The binder covered a mixed surface of the target, a DUF2442 domain-containing protein: strands bearing acidic and histidine side chains, an adjoining loop presenting leucine and proline between charged residues, and a largely nonpolar stretch near the N-terminus.

Target sequence: MRAKEIINNQKEPLIFYKYQPRVLSLECSKQEITACLDDGRKLSIPTTWFTRLRKATLKQLKNYRILPDAYHIHWPELDEDISLRVFTDGLESGCC

Starting 63-residue minibinder: QPPLPKYSERNIRRFERYFLEIVRYLRRNGKKGKAEQVEKAFREFRKNPESIEAMFEYVVKLL

Backbone model:
Amino acid sequence: MRAKEIINNQKEPLIFYKYQPRVLSLECSKQEITACLDDGRKLSIPTTWFTRLRKATLKQLKNYRILPDAYHIHWPELDEDISLRVFTDGLESGCC
Amino acid sequence: QPPLPKYSERNIRRFERYFLEIVRYLRRNGKKGKAEQVEKAFREFRKNPESIEAMFEYVVKLL
């Protein structure tokens, strides 16, 4: 049995998935946000996916907080939050 | 006048969604006591929202 088969991932929040990759940091540009993960991957999304990120200055984009679950990212100046799921799965209905 | 809120209502609603998903998961898996602890913690956070980091830290340690 593979490790991911032990963890029920259907409809569950990823916060319970203790062996998920963790977000270590972001690399920010005006055009894209790149999440640097502890498994060595870098995953990028365009800032245009989120109006508040698109309109932000680079200084504001760099002013982010990775929350203690290493899964959610908070921009206090932008009133915006996103999760690692956006980087892995893209935008979904109701996602943000 | 009261001080400006640290988090907008939009942020608070998004945080609420995150924690409601955790509560639903805990209840489905028979962990009713932990689900109640998360609900109570978020209600207290909402009354005086000082640190979303501390709230997440509490929940992570609880799980």
């Amino acid at each position: 049995m593979r490790a991911k088969e032990i963890i029920n991932n259907q409809k569950e929040p990823l916060i319970f998935y203790k062996y998920q990759p963790r977000v270590l940091s972001l690399e920010c540009s005006k055009q894209e946000i790149t999440a640097c993960l502890d498994d060595g991957r870098k995953l990028s999304i365009p800032t245009t996916w989120f109006t508040r990120l698109r309109k932000a200055t680079l200084k504001q984009l760099k002013n982010y907080r990775i929350l203690p679950d290493a899964y959610h990212i908070h921009w206090p100046e932008l009133d915006e939050d996103i999760s690692l799921r956006v980087f892995t799965d893209g935008l979904e209905s109701g996602c943000c | 006048q009261p001080p400006l809120p640290k988090y907008s209502e939009r942020n608070i609603r998004r945080f609420e969604r995150y924690f409601l998903e955790i509560v639903r998961y805990l209840r489905r898996n028979g962990k009713k006591g932990k689900a109640e602890q998360v609900e109570k913690a978020f209600r207290e956070f909402r009354k005086n929202p000082e640190s979303i980091e501390a709230m997440f830290e509490y929940v992570v340690k609880l799980l």

The binder's first helix and preceding loop met target His72, His74 and Asp79 to Asp81, and the helix continued to target Pro13, Ile15 and Phe16. Its third helix lay against the target loop from Arg65 to Asp69. All structures and effects on binding were computed, not measured. Each mutant was compared with its parent, the best design up to that point.

## Mutant 1: E21D

E21D left predicted binding about where it was, and the parent was retained. Binder Glu21, in the first helix, only grazed target Pro13, and the shorter aspartate made no stable contact, so there was probably little to lose.

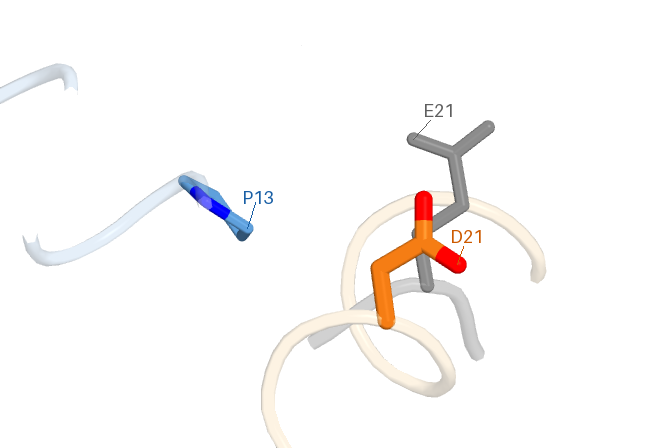
E21D near target Pro13, with the old side chain gray, the new one orange and the target blue. Throughout, dashed lines are the polar contacts of just the one model drawn; some don't hold up in repeat predictions, and the text doesn't count them.

## Mutant 2: R14H+F56S

The R14H+F56S mutant was predicted to bind less tightly than the parent. Binder Arg14 had formed a salt bridge with target Glu80 and a hydrogen bond to the Asp81 backbone, while binder Phe56 covered target Leu67, Pro68, Asp69 and His72. The mutant could not be placed reliably; losing either the long cation or the nonpolar ring may have been responsible.

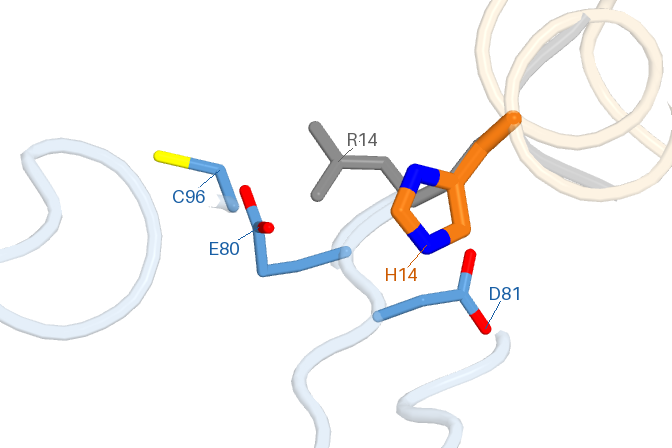
R14H overlaid on the parent's pose, with target Glu80, Asp81 and Cys96.

## Mutant 3: E53I

E53I was a predicted setback. Binder Glu53, in the third helix, had paired with target Arg65 and rested against Leu67 and Pro68. No dependable complex emerged, but isoleucine offers packing without charge, suggesting that the salt bridge mattered.

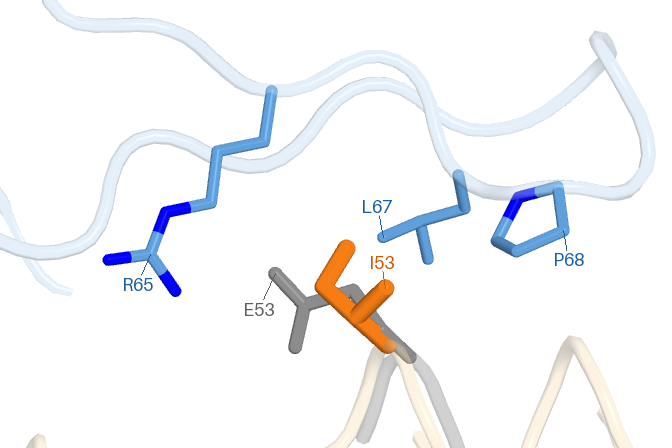
E53I with target Arg65, Leu67 and Pro68.

## Mutant 4: Y25F+E53K

With Y25F+E53K, the binder was expected to bind less tightly. Binder Tyr25, which had touched target Glu12, Pro13 and Phe16, lost only its hydroxyl, whereas binder Lys53 reversed the charge facing target Arg65. Repulsion was plausible, although the new geometry was uncertain and the edits were not separated.

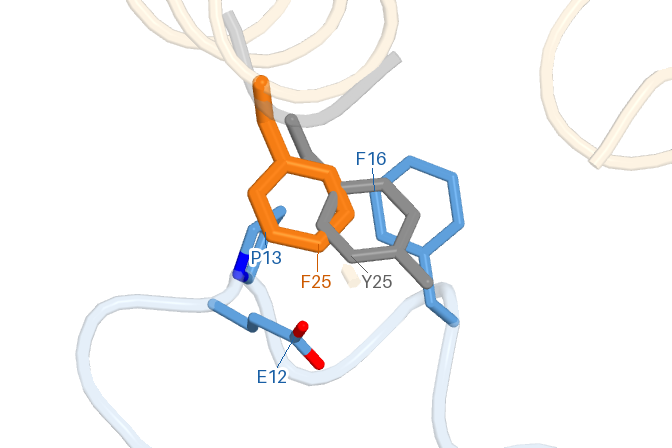
Y25F overlaid on the parent's pose, with target Glu12, Pro13 and Phe16.

## Mutant 5: F56L

F56L shifted predicted binding favorably and was carried forward. Binder Leu56 kept target Leu67 and Asp69 but released Pro68 and His72. Binder Phe15 gained target Leu67 and His72, and binder Asn11 gained target Asp81, while binder Ile52 and Glu57 lost packing against the loop. The smaller side chain may have let the first helix settle closer.

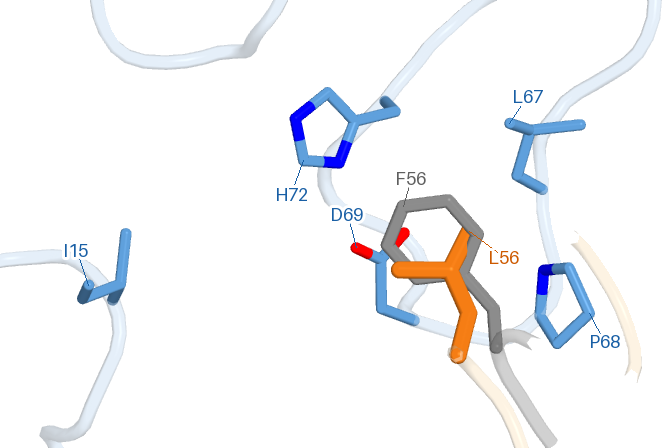
F56L with target Leu67, Pro68, Asp69 and His72.

## Mutant 6: Y7F

The Y7F mutant was predicted to bind far less tightly than the parent. Binder Tyr7, in the leading loop, had leaned on target His74, and the mutant had no well-defined placement. Only a hydroxyl was removed, and the parent's contacts did not explain so large an effect.

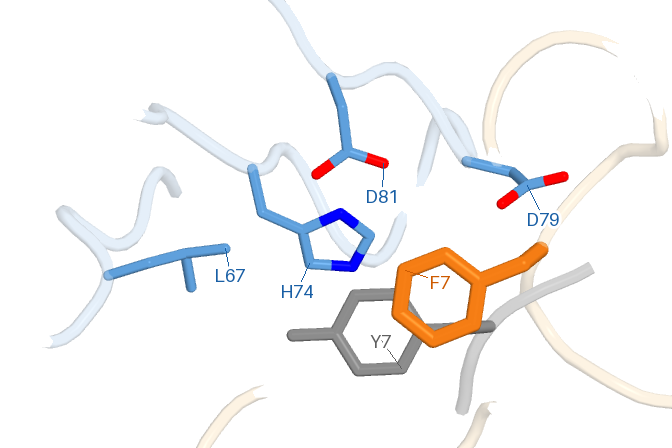
Y7F with target Leu67, His74, Asp79 and Asp81.

## Mutant 7: V60A

V60A was a large computed setback. Binder Val60, late in the third helix, had rested against target Asp69. Removing two methyl groups may have weakened packing in this parent, but the resulting model was too uncertain to show it.

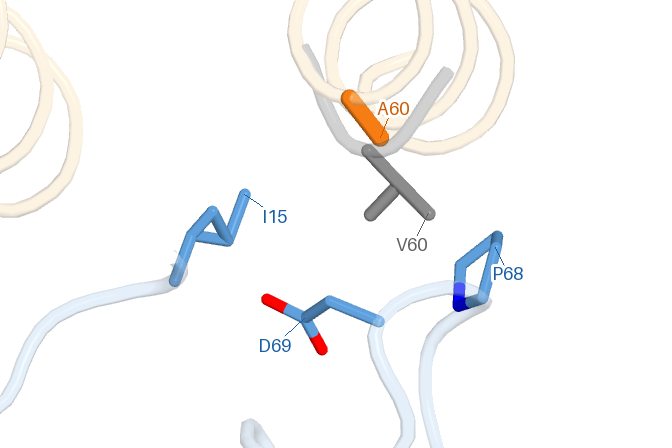
V60A with target Ile15, Pro68 and Asp69.

## Mutant 8: I22L+E57W

With I22L+E57W, the binder was expected to bind far less tightly. Binder Ile22 had contacted target Phe16, and binder Glu57 had just brushed target Pro68. Tryptophan may have crowded the loop, though without a trustworthy structure neither edit could be singled out.

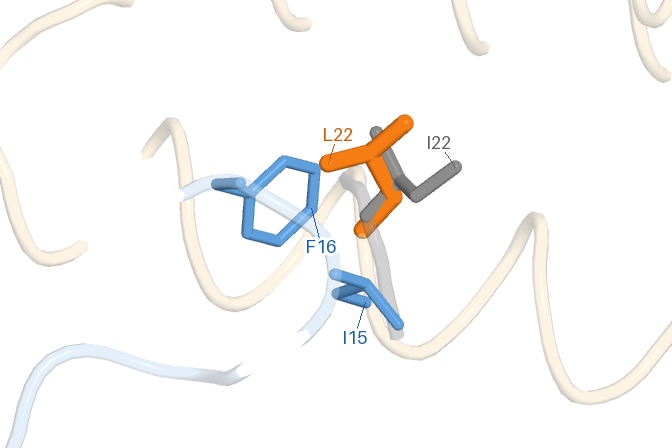
I22L overlaid on the parent's pose, with target Ile15 and Phe16.

## Mutant 9: F15L+I22M

F15L+I22M shifted predicted binding sharply for the worse. Binder Phe15 had spanned target Leu67, His72 and Asp81, while binder Ile22 met target Phe16. The new contacts were unresolved; one possibility was that leucine could not bridge loop and strands as the broad ring had.

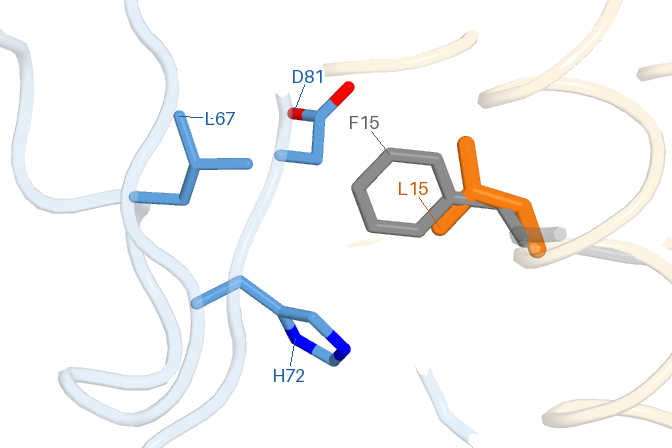
F15L overlaid on the parent's pose, with target Leu67, His72 and Asp81.

## Mutant 10: I22V+E50Q

The I22V+E50Q mutant was predicted to bind more tightly and became the parent. Binder Val22 no longer held steadily to target Phe16, and binder loop residue 50 had no persistent target partner before or after. Binder Asn11 also lost packing against target Asp81. These contacts did not account for the gain.

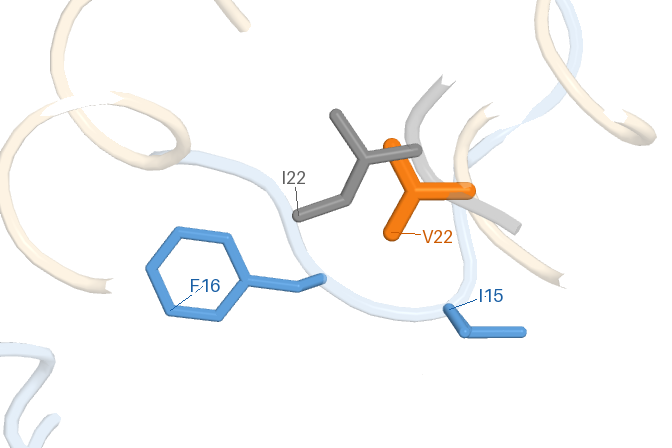
I22V with target Ile15 and Phe16.

## Mutant 11: K31Q+L56I

K31Q+L56I was a large predicted setback. Binder loop residue 31 lost a marginal contact with target Lys11. Binder Ile56 kept target Leu67 and Asp69 and added Pro68, but the binder shifted: its Tyr7 left target His74, its Arg10 left target Arg52, and its Arg14 lost a salt bridge to target Asp81. Isoleucine's branching near the backbone may have altered the fit.

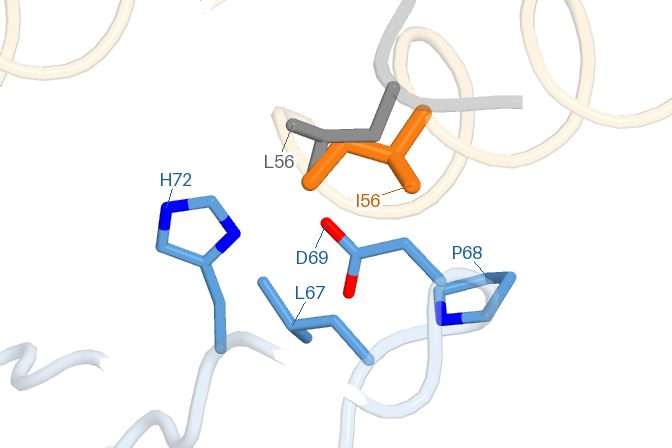
L56I with target Leu67, Pro68, Asp69 and His72.

## Mutant 12: F15L+L56I

With F15L+L56I, much weaker binding was expected. Binder Phe15 and Leu56 had converged on target Leu67 from different helices. No reliable arrangement was found, suggesting that nonpolar character without matching shape was insufficient here.

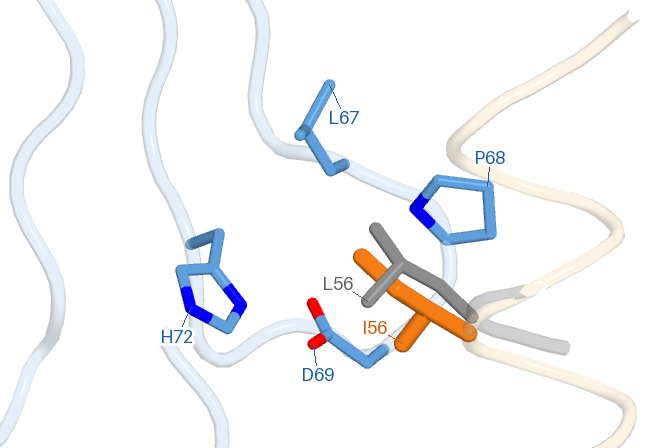
L56I overlaid on the parent's pose, with target Leu67, Pro68, Asp69 and His72.

## Mutant 13: K6E+L56R

K6E+L56R caused a large unfavorable shift in predicted binding. Binder Lys6 had sat near the like-charged target Arg65, so glutamate could in principle have helped. Binder Arg56, however, introduced charge where leucine had packed against target Leu67 and Asp69. That may have outweighed any benefit, though the binding mode was unclear.

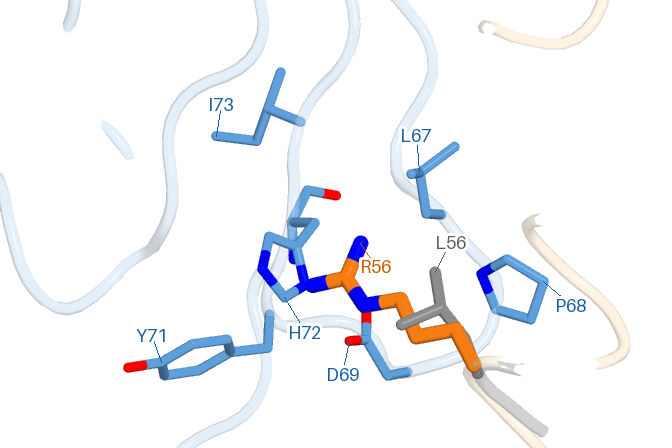
L56R overlaid on the parent's pose, with target Leu67, Asp69, Tyr71 and His72.

## Mutant 14: R10K

The R10K mutant was predicted to bind less tightly than the parent. Binder Arg10 had paired with target Glu80, hydrogen-bonded to the Asp79 backbone and lain against Arg52 despite their like charges. Lysine sustained none of this. Binder Ser8 and Asn11 gained contacts, but binder Arg14 lost its bonds to target Asp81. Arginine's flat, multiply hydrogen-bonding guanidinium group apparently mattered beyond its charge.

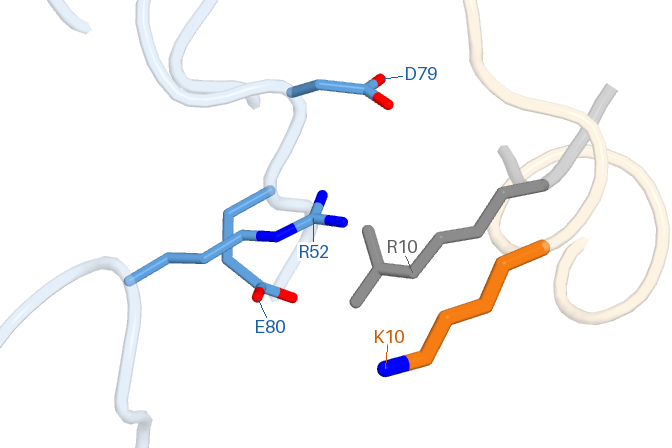
R10K with target Arg52, Asp79 and Glu80.

## Mutant 15: S8N+N11H

S8N+N11H was a major computed setback. Binder Ser8 had hydrogen-bonded to target Asp79, and binder Asn11 to target Asp79 and Asp81. The larger replacements may have fitted these carboxylates poorly, although their positions could not be established.

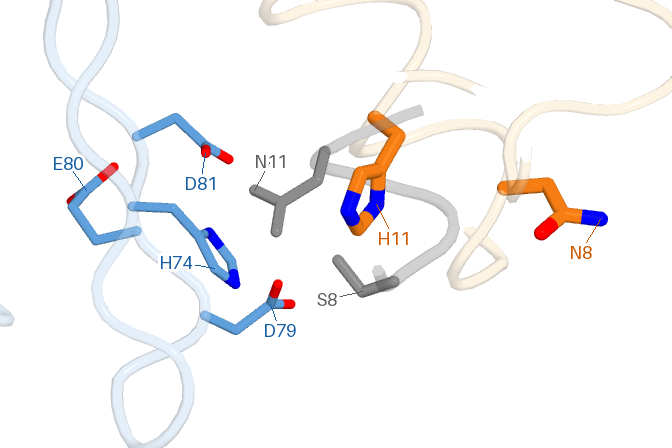
S8N+N11H with target His74, Asp79, Glu80 and Asp81.

## Mutant 16: V60A+L63A

With V60A+L63A, the binder was expected to bind more tightly, and both edits were kept. Binder Ala60 still touched target Asp69, while the binder's terminal residue switched from target Phe16 to Lys18. Because V60A alone had fared badly in an earlier parent, its effect apparently depended on context, perhaps on this rearranged terminus.

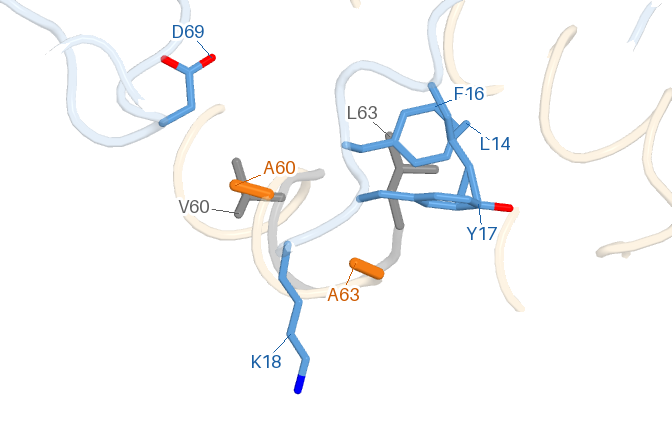
V60A+L63A with target Phe16, Tyr17, Lys18 and Asp69.

## Mutant 17: E53D+A63Q

E53D+A63Q shifted predicted binding strongly for the worse, leaving the complex ill-defined. Binder Ala63 had contacted target Lys18, and binder Glu53 had reached target Arg65, Leu67 and Pro68. Aspartate preserved the charge but may have been too short for those interactions.

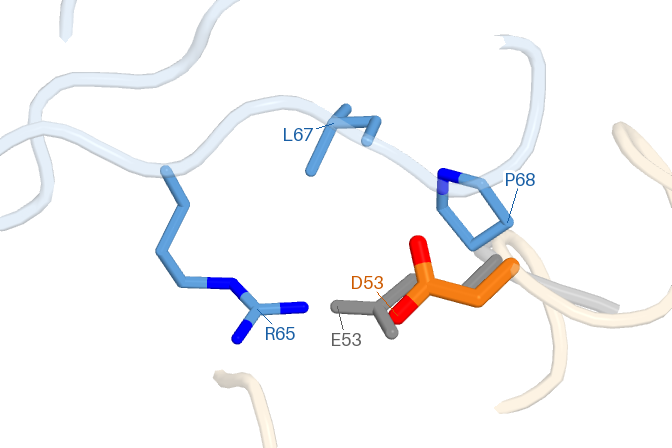
E53D overlaid on the parent's pose, with target Arg65, Leu67 and Pro68.

## Mutant 18: N11S+A63Q

The N11S+A63Q mutant was predicted to bind far more tightly and became the parent. Binder Ser11 preserved hydrogen bonds to target Asp79 and Asp81, while binder Gln63 let go of target Lys18. Binder Arg14 gained target Cys96 but lost its Asp81 salt bridge, and binder Val22 and Tyr25 came away from target Phe16. Compact serine may have suited the carboxylates better, but neither edit was tested alone.

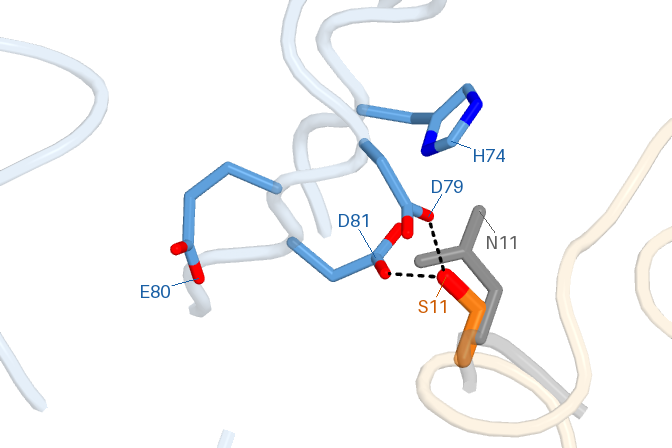
N11S with target His74, Asp79, Glu80 and Asp81.

## Mutant 19: E21K+L56E

E21K+L56E was a large predicted setback. Binder Glu21 had only skimmed target Arg85, whereas binder Leu56 had sat against target Leu67 and Asp69. The model gave no firm placement, but a carboxylate between a nonpolar and an acidic neighbor was the likelier liability.

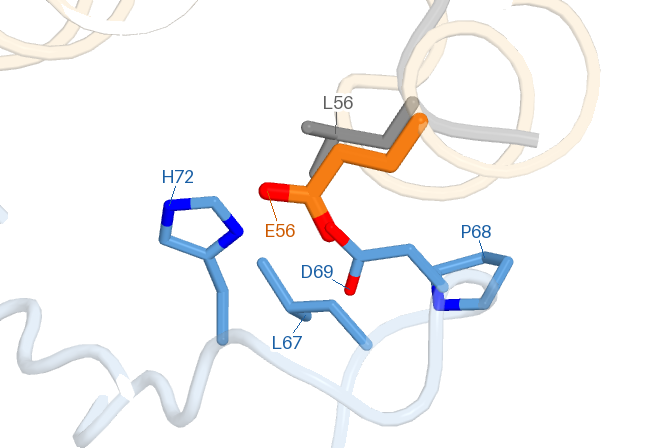
L56E overlaid on the parent's pose, with target Leu67, Pro68, Asp69 and His72.

## Final design and target preferences

Mutant 18 was the best design, with predicted binding far better than that of the starting binder. It carried N11S+I22V+E50Q+F56L+V60A+L63Q.

Final sequence: QPPLPKYSERSIRRFERYFLEVVRYLRRNGKKGKAEQVEKAFREFRKNPQSIEAMLEYVAKLQ

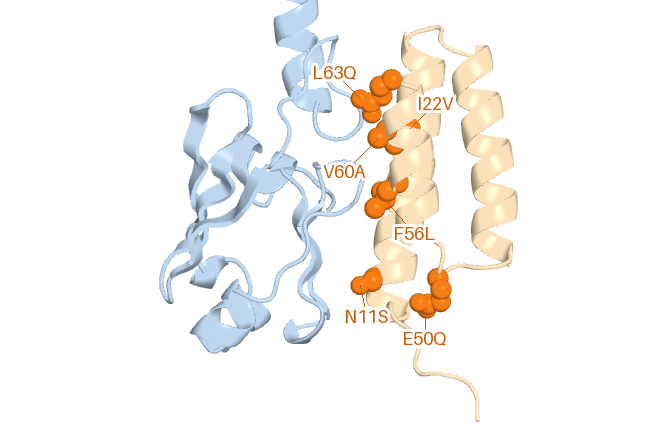
The final complex, with the target pale blue, the binder pale orange and side chains that differ from the start as orange spheres.

Against target Asp79, Glu80 and Asp81, the predictions favored small hydrogen-bonding side chains at binder positions 8 and 11 and arginines at 10 and 14. They also favored binder Tyr7 against target His74. Around target Leu67, they favored an aromatic ring at binder position 15, leucine at 56, and a glutamate at 53 that reached target Arg65. The preferences at 8, 11, 14 and 15 rested on paired edits. Packing against target Phe16 appeared dispensable, and alanine at binder position 60 was favored only alongside other changes.

The predictions argued against charged or beta-branched residues at binder position 56 and larger ones at 8 and 11, again on paired evidence, and against removing the acid at 53. Even the conservative edits Y7F and R10K were disfavored, suggesting that this surface selected for side-chain shape and hydrogen-bonding groups as well as charge.